# Changing a nanobody against a Pseudomonas integrase family protein

The target is an integrase family protein from Pseudomonas, possibly a single domain of it.

Target sequence: MALSDTTVRQVRITGNDYTVGDTDGLALNVTARGGKNWRFRYYWAGVQKRMSLGSYRQISLKEARARRDEARALVAQGINPYEHHKQQRGWNITRLQTSMWSHFPNFP

Starting nanobody, numbered sequentially like the target: DVQLQASGGGSVQAGGSLRLSCVASQNLDSIILMGWYRQVPGSQRERVALIGKRYKHYAGSVEGRFTISRDNAKNSIYLQMNNLKPEDSAVYYCRAYKGGDYWGQGTQVTVSS

In silico complex, binder last:
Amino acid sequence: MALSDTTVRQVRITGNDYTVGDTDGLALNVTARGGKNWRFRYYWAGVQKRMSLGSYRQISLKEARARRDEARALVAQGINPYEHHKQQRGWNITRLQTSMWSHFPNFP
Amino acid sequence: DVQLQASGGGSVQAGGSLRLSCVASQNLDSIILMGWYRQVPGSQRERVALIGKRYKHYAGSVEGRFTISRDNAKNSIYLQMNNLKPEDSAVYYCRAYKGGDYWGQGTQVTVSS
């Protein structure tokens, strides 16, 4: 189910952590105190992984989707988005599980 | 949809340098990833380098010698290839990923010992 800007702006502070999903592994994590953080879920070597794409205060829905699309494209190429971040340090993805074997085939 | 034109190939002695260019027909901000691949006869294309808006990735065999870059004003990406070796000889292809794959024409790189 796809998020909208209205939905993201109107999320409620409930006193509990909860998640509102977008498409293709993107979700908004809403903390008990109303913090809003973007997360991306993907599979790597048969294991589900999660990574932070940044806070809503800094990162709009549109930008979160762009970061999701880039991370998804890296996964499709056999590149772990977390390890790629280490090379370039272009954005903060520090909440992801640490390294896994990168045993994906290369292809054009 | 996305048209790519690669250039800058040629012949060079081992230890030399070349700079490949690839011009896209669309604004680079509309393209998720771009990159360079290479192919020798009888082999599959191999990834050399990728570049996104925020990220670069290199094959281990070229890391430290090759640098990928982009220039949004010119809708172009570049591959600066330094300290070239005979095993770098190949046809180099530019690739764009925008929901699908788009490939440029190859440009030949030949490195003599």

The structures here, and every verdict on whether a change helps, harms or preserves binding, come from computation, not measurement.

Step 1. Next to the starting design, the R54H variant is predicted to bind better. In CDR2, R54 forms salt bridges with the target's E63 and E70 but sits near its positive R67. Histidine hydrogen-bonds to all three, probably relieving that repulsion, and the nanobody's K53 gains a salt bridge to E63. This variant becomes the reference.

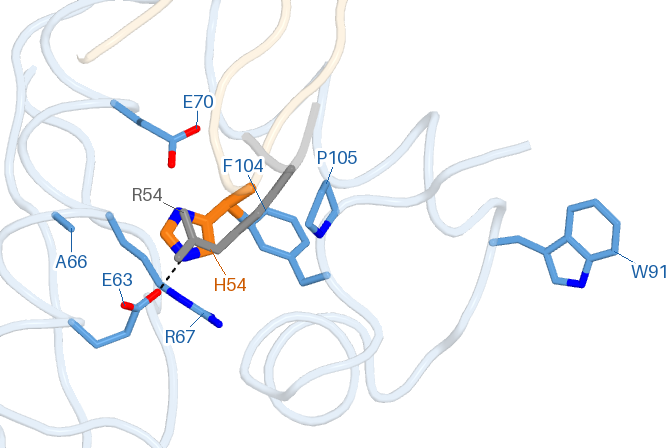
R54H near the target's E63, R67 and E70, with the old side chain gray, the new one orange and target residues blue. Dashes in these pictures mark polar contacts in a single prediction; the text goes by what most predictions agree on, which may be fewer bonds.

Step 2. The prediction for Y97N is a neutral change. The CDR3 tyrosine rests against the target's A73, which asparagine only grazes, so that contact seems to contribute little. The reference stays.

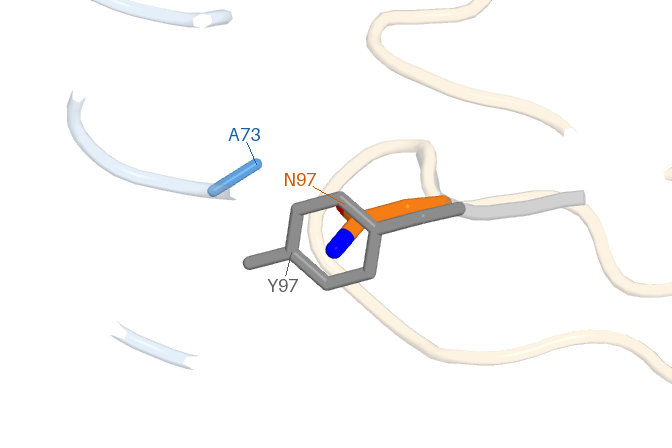
Y97N beside the target's A73.

Step 3. For G52A with Y55R, the computed binding outlook is strongly negative, and no reliable complex emerges. In the reference, G52 lies just by the target's E70, while Y55 contacts E70, L74 and H84. Alanine may crowd the loop, or the ring may be missed. Neither change is kept.

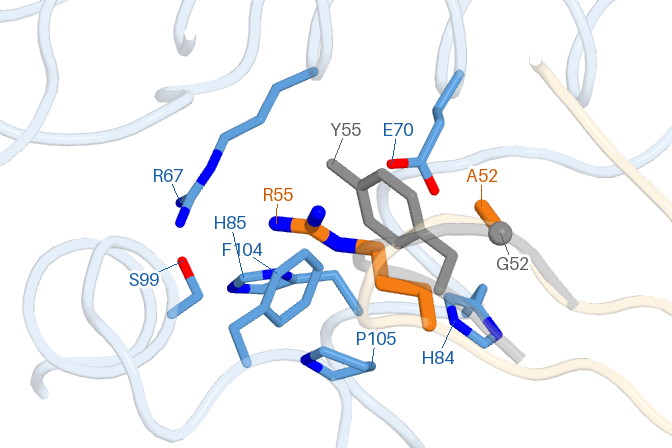
G52A and Y55R overlaid on the reference pose, near the target's E70, H84 and H85.

Step 4. Introduce I32K and K56H, and you get a predicted decline in binding. In CDR1, lysine largely gives up isoleucine's contact with the target's E70. H56 keeps the backbone hydrogen bond to the target's H84, but the nanobody's K53 and H54 lose their bonds to E63. The pair is dropped.

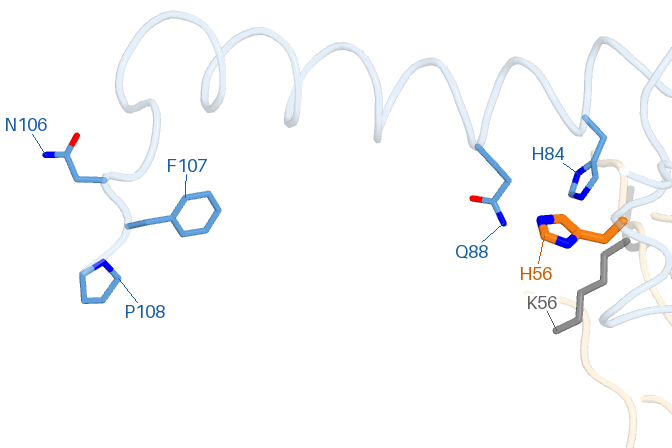
K56H near the target's H84 and Q88.

Step 5. Compared with the reference, L33G is expected to bind far worse, and the complex cannot be placed with confidence. This CDR1 leucine covers the target's A73 and L74. Glycine presumably leaves that hydrophobic patch bare and may loosen the loop, so leucine stays.

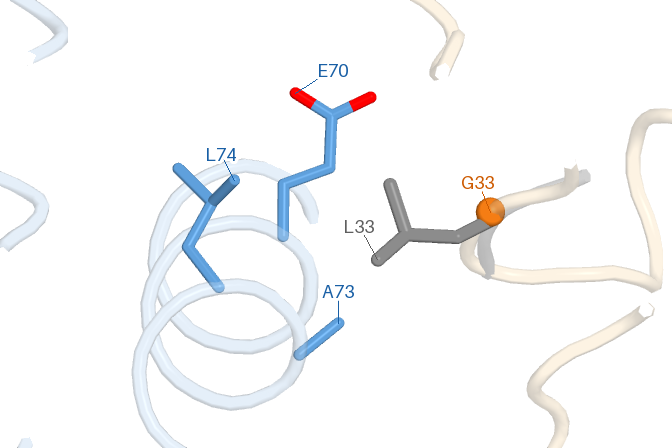
L33G opposite the target's E70, A73 and L74.

Step 6. H54F comes out as a predicted improvement. Phenylalanine gives up histidine's side-chain hydrogen bonds and lies against the target's A66, R67 and E70, keeping the backbone bond to E70. Even with K53's salt bridge to the target lost, covering this helix's nonpolar atoms appears to pay. F54 joins the reference.

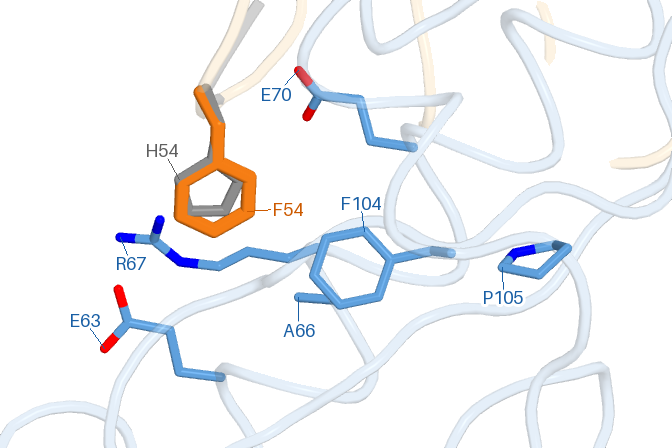
H54F beside the target's A66, R67 and E70.

Step 7. The binding outlook for L33V, Y58V and Y97D together is likely neutral. V33 still reaches the target's E70 and A73, though not L74, and D97 only brushes A73. Position 58 has no lasting contact either way. A smaller hydrophobic residue at 33 seems tolerable in this combination, but the reference is unchanged.

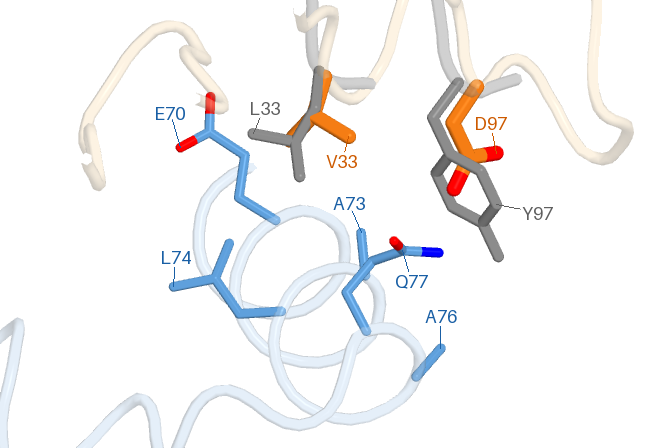
L33V and Y97D near the target's E70, A73 and L74.

Step 8. Make I32S, Y55H and H57S, and the prediction shows no real shift in binding. S32 meets the target's D69. H55 loses contact with L74 but adds hydrogen bonds to E70 and H85, while S57 trades contact with I79 for a hydrogen bond to H84. Polar gains may offset hydrophobic losses, and none of these changes is adopted.

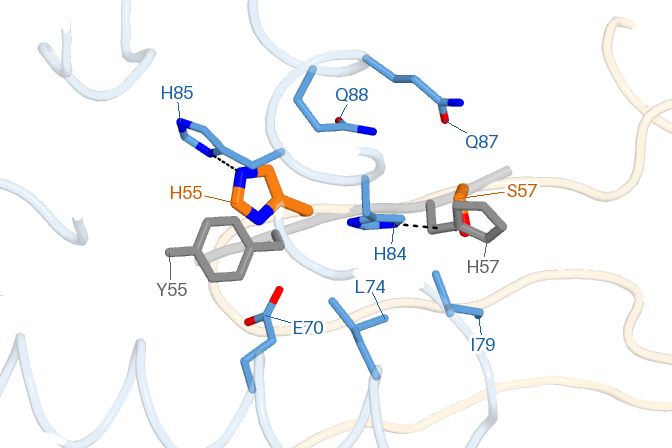
Y55H and H57S among the target's E70, I79, H84 and H85.

Step 9. Against the reference, the variant with F54K and Y55T is predicted to bind far worse. K54 leaves the target's A66, R67 and E70 for G90, perhaps repelled by R67. T55 hydrogen-bonds to E70 but misses L74, and both positions lose their backbone bonds to E70. Blame cannot be divided, and both changes are discarded.

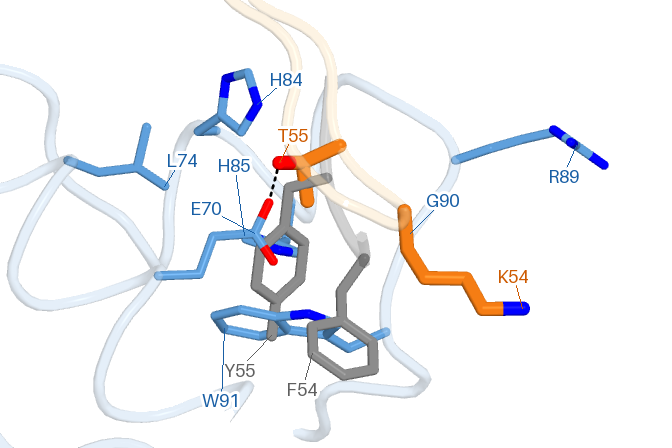
F54K and Y55T near the target's E70, H84 and G90.

Step 10. In summary, K53R with Y55R is a computed improvement. The nanobody repositions, and R53 forms a salt bridge with the target's E63. R55 stretches along L74, P81 and H84 and hydrogen-bonds to the backbone of P81. Both enter the reference, sharing the credit. Since arginine can fit at 55, G52A becomes the likelier culprit in step 3.

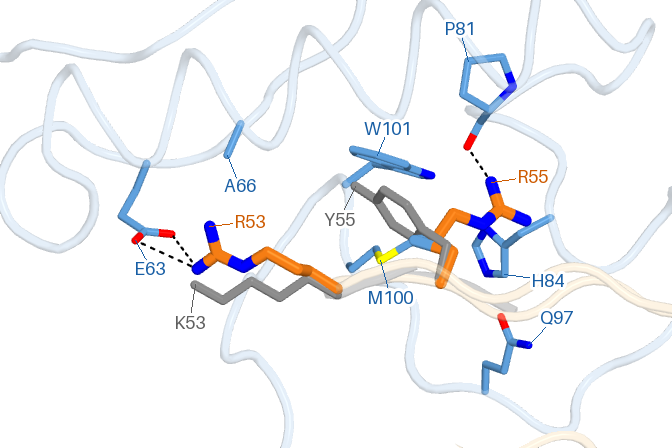
K53R and Y55R near the target's E63, P81 and H84, with the earlier nanobody overlaid on the new pose.

Step 11. For K56I, Y97I and D101S, the binding outlook is likely positive. I97 contacts the target's Q77 where tyrosine met A73, I56 only skims H84 and Q88, and position 101 stays out of steady contact. The benefit may be indirect, as the nanobody's R55 gains a salt bridge to E70, and its I32 and L50 settle against E70 and Q77 respectively. All three are carried forward.

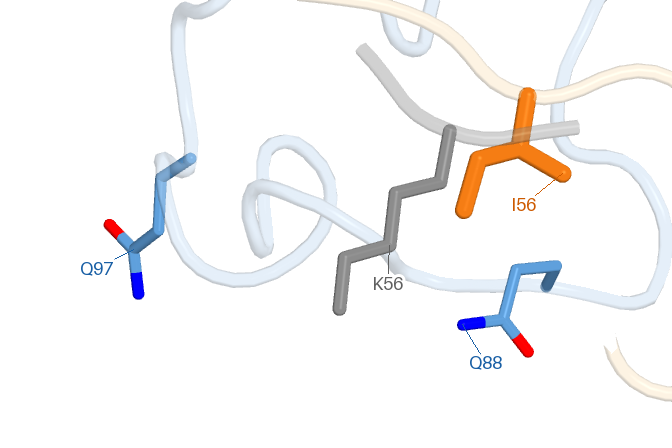
K56I near the target's Q88.

Step 12. Combine L50Q, F54Y and Y58D, and a large decline in binding is predicted. Q50 hydrogen-bonds to the target's Q77 and Y54 to its E63, while D58 hardly reaches the surface. However, position 54 loses its backbone bond to E70, and the nanobody's framework residue R47 lets go of Q77 and I79. The new bonds apparently cannot compensate, and the reference holds.

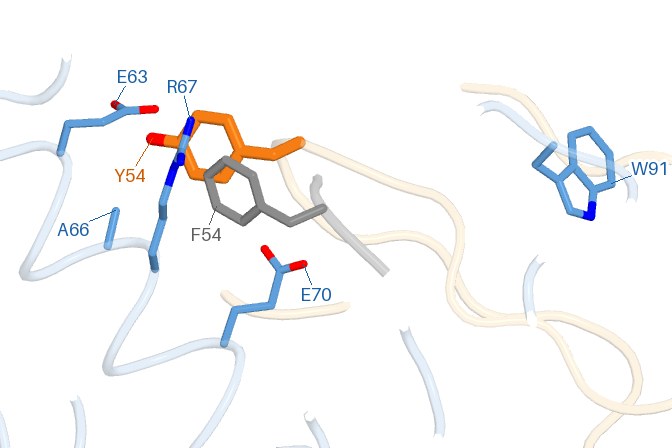
F54Y beside the target's E63, A66, R67 and E70.

Step 13. Relative to the reference, L33Y binds far worse in the model. Tyrosine keeps contact with the target's E70 and L74 but loses A73, and the nanobody moves, taking its L50 off Q77. The ring is probably too bulky for this site, so L33 remains.

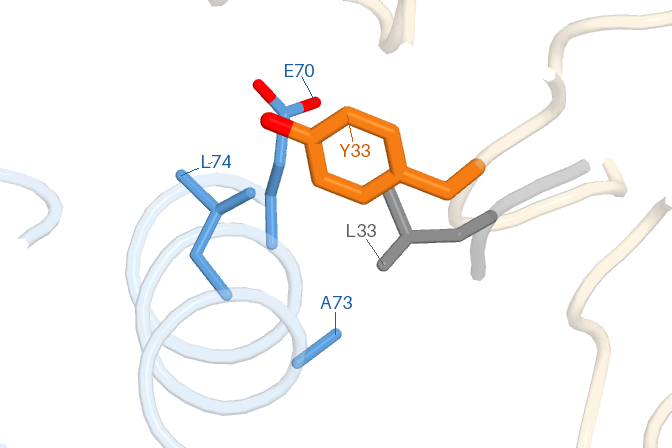
L33Y against the target's E70, A73 and L74.

Step 14. Together, L50F, F54L and R55G amount to a large predicted setback. In an altered pose, F50 touches the target's Q77 and I79, and L54 slides from E63 and A66 toward A71. Glycine forfeits R55's bonds to E70 and its cover of L74 and P81, a plausible but unisolated cause. The set is dropped.

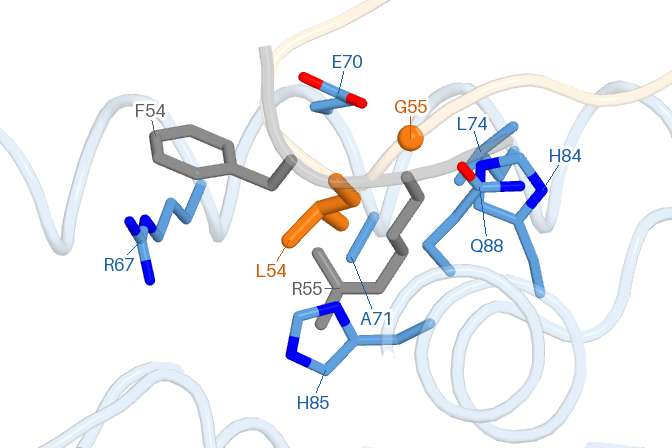
F54L and R55G near the target's R67, E70, L74 and H84.

Step 15. I32L has a likely neutral binding outlook. As the nanobody resettles, leucine contacts the target's D69 and A73 instead of E70, and R55 loses its salt bridge to that glutamate. The similar side chain seems to offer an even trade, and I32 stays.

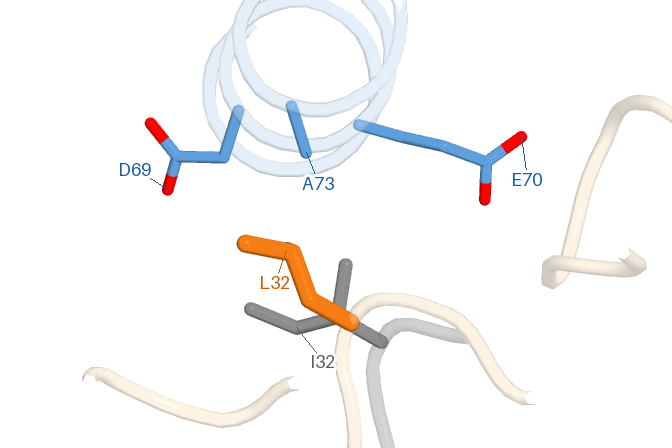
I32L beside the target's D69, E70 and A73.

Step 16. Bring in G52Y, I56S and Y58K, and predicted binding falls sharply, with no dependable pose. Positions 56 and 58 make little or no contact in the reference. Suspicion therefore falls on G52Y, since, as in step 3, a side chain may not fit so near the target's E70. Nothing is kept.

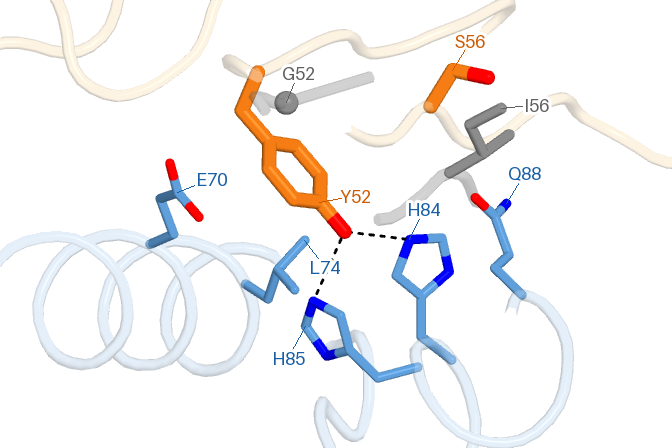
G52Y and I56S near the target's E70, L74 and H84.

Step 17. Next to the reference, I32K alone is expected to bind worse. Lysine exchanges contact with the target's E70 for A73 and forms no salt bridge with either D69 or E70. An unpaired charge may be the cost, here and in step 4. Isoleucine is retained.

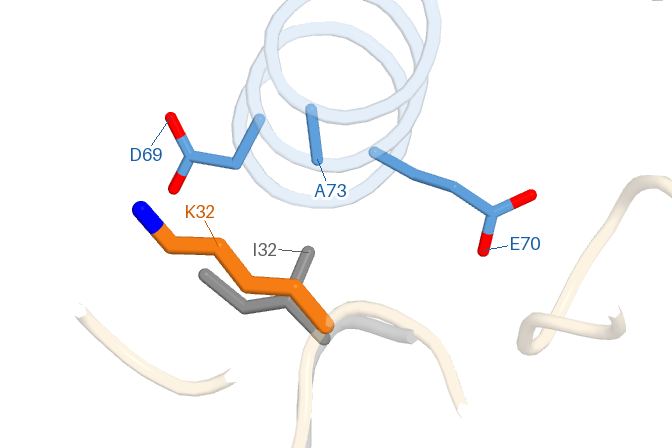
I32K near the target's D69, E70 and A73.

Step 18. The computed verdict on R55Q is a neutral change. Glutamine loses the salt bridge to the target's E70 and the contact with P81, but keeps the backbone bond to E70 and still lies along L74 and H84. Those retained contacts seem to matter more than charge. The reference keeps R55.

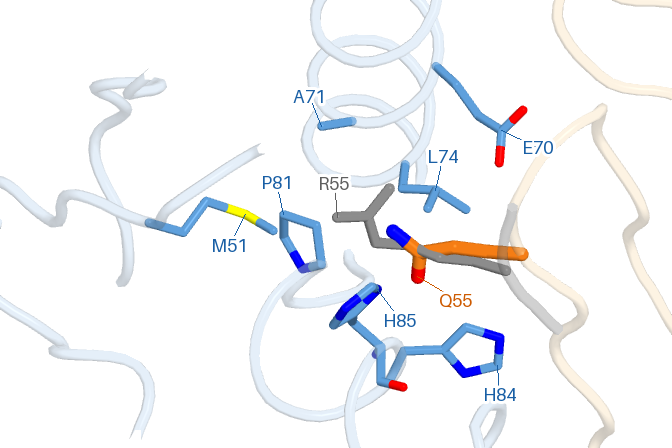
R55Q among the target's E70, L74, P81 and H84.

Step 19. For L50Q alone, the binding outlook is likely negative. Glutamine replaces leucine's packing against the target's Q77 with a hydrogen bond, but the nanobody shifts. Its R47 loses the bond to Q77's backbone, as in step 12, and its R55 loses L74 and the E70 salt bridge. Leucine appears to seat the interface better and is kept.

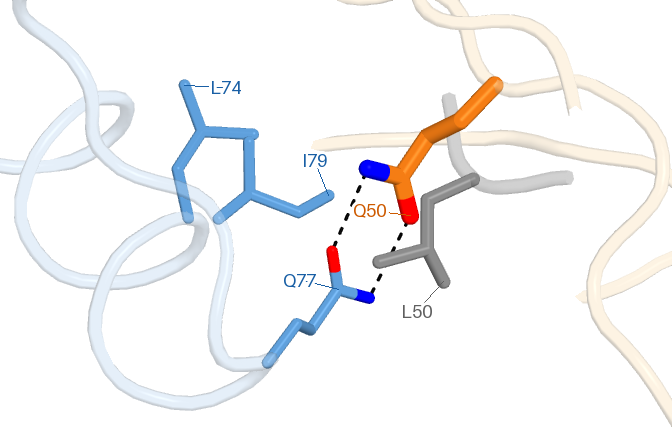
L50Q near the target's L74, Q77 and I79.

The best design is the reference from step 11, which differs from the start by K53R, R54F, Y55R, K56I, Y97I and D101S. It is predicted to bind far better than the starting nanobody, with a confidently modelled interface.

Final sequence: DVQLQASGGGSVQAGGSLRLSCVASQNLDSIILMGWYRQVPGSQRERVALIGRFRIHYAGSVEGRFTISRDNAKNSIYLQMNNLKPEDSAVYYCRAIKGGSYWGQGTQVTVSS

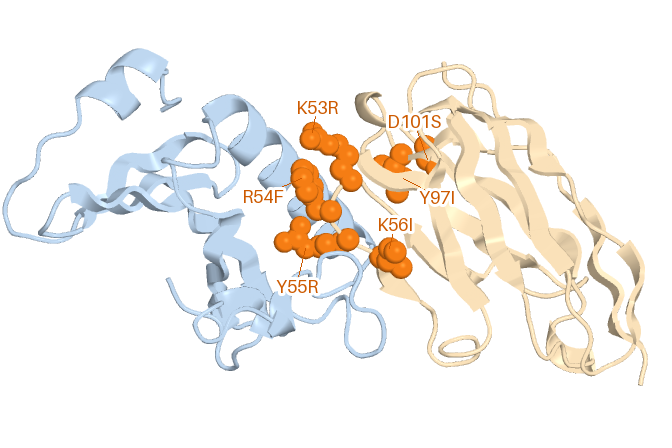
The final complex, with the target pale blue, the nanobody pale orange and side chains that differ from the start as orange spheres.

The predictions favor a binder that covers the target's helix from E63 to Q77 and reaches on to I79, P81 and H84. CDR2 carries much of this, with the backbone at 53, 54 and 55 hydrogen-bonding to the target's E70. They favor phenylalanine at 54 over A66 and R67, and a side chain at 55 long enough to lie along L74 and H84, such as arginine or glutamine. Arginine at 53 pairs with E63, though its benefit is never isolated.

Further along, the predictions favor a medium-sized hydrophobic residue at 33 over the target's A73 and L74, and leucine at 50 against Q77, supported by the nanobody's R47 and R95. Position 32 accepts isoleucine or leucine, and 97 tolerates varied side chains. They disfavor glycine or tyrosine at 33, lysine at 32 and glutamine at 50. On the evidence of combined changes only, it also seems best to avoid any side chain at 52, lysine at 54 and very short residues at 55.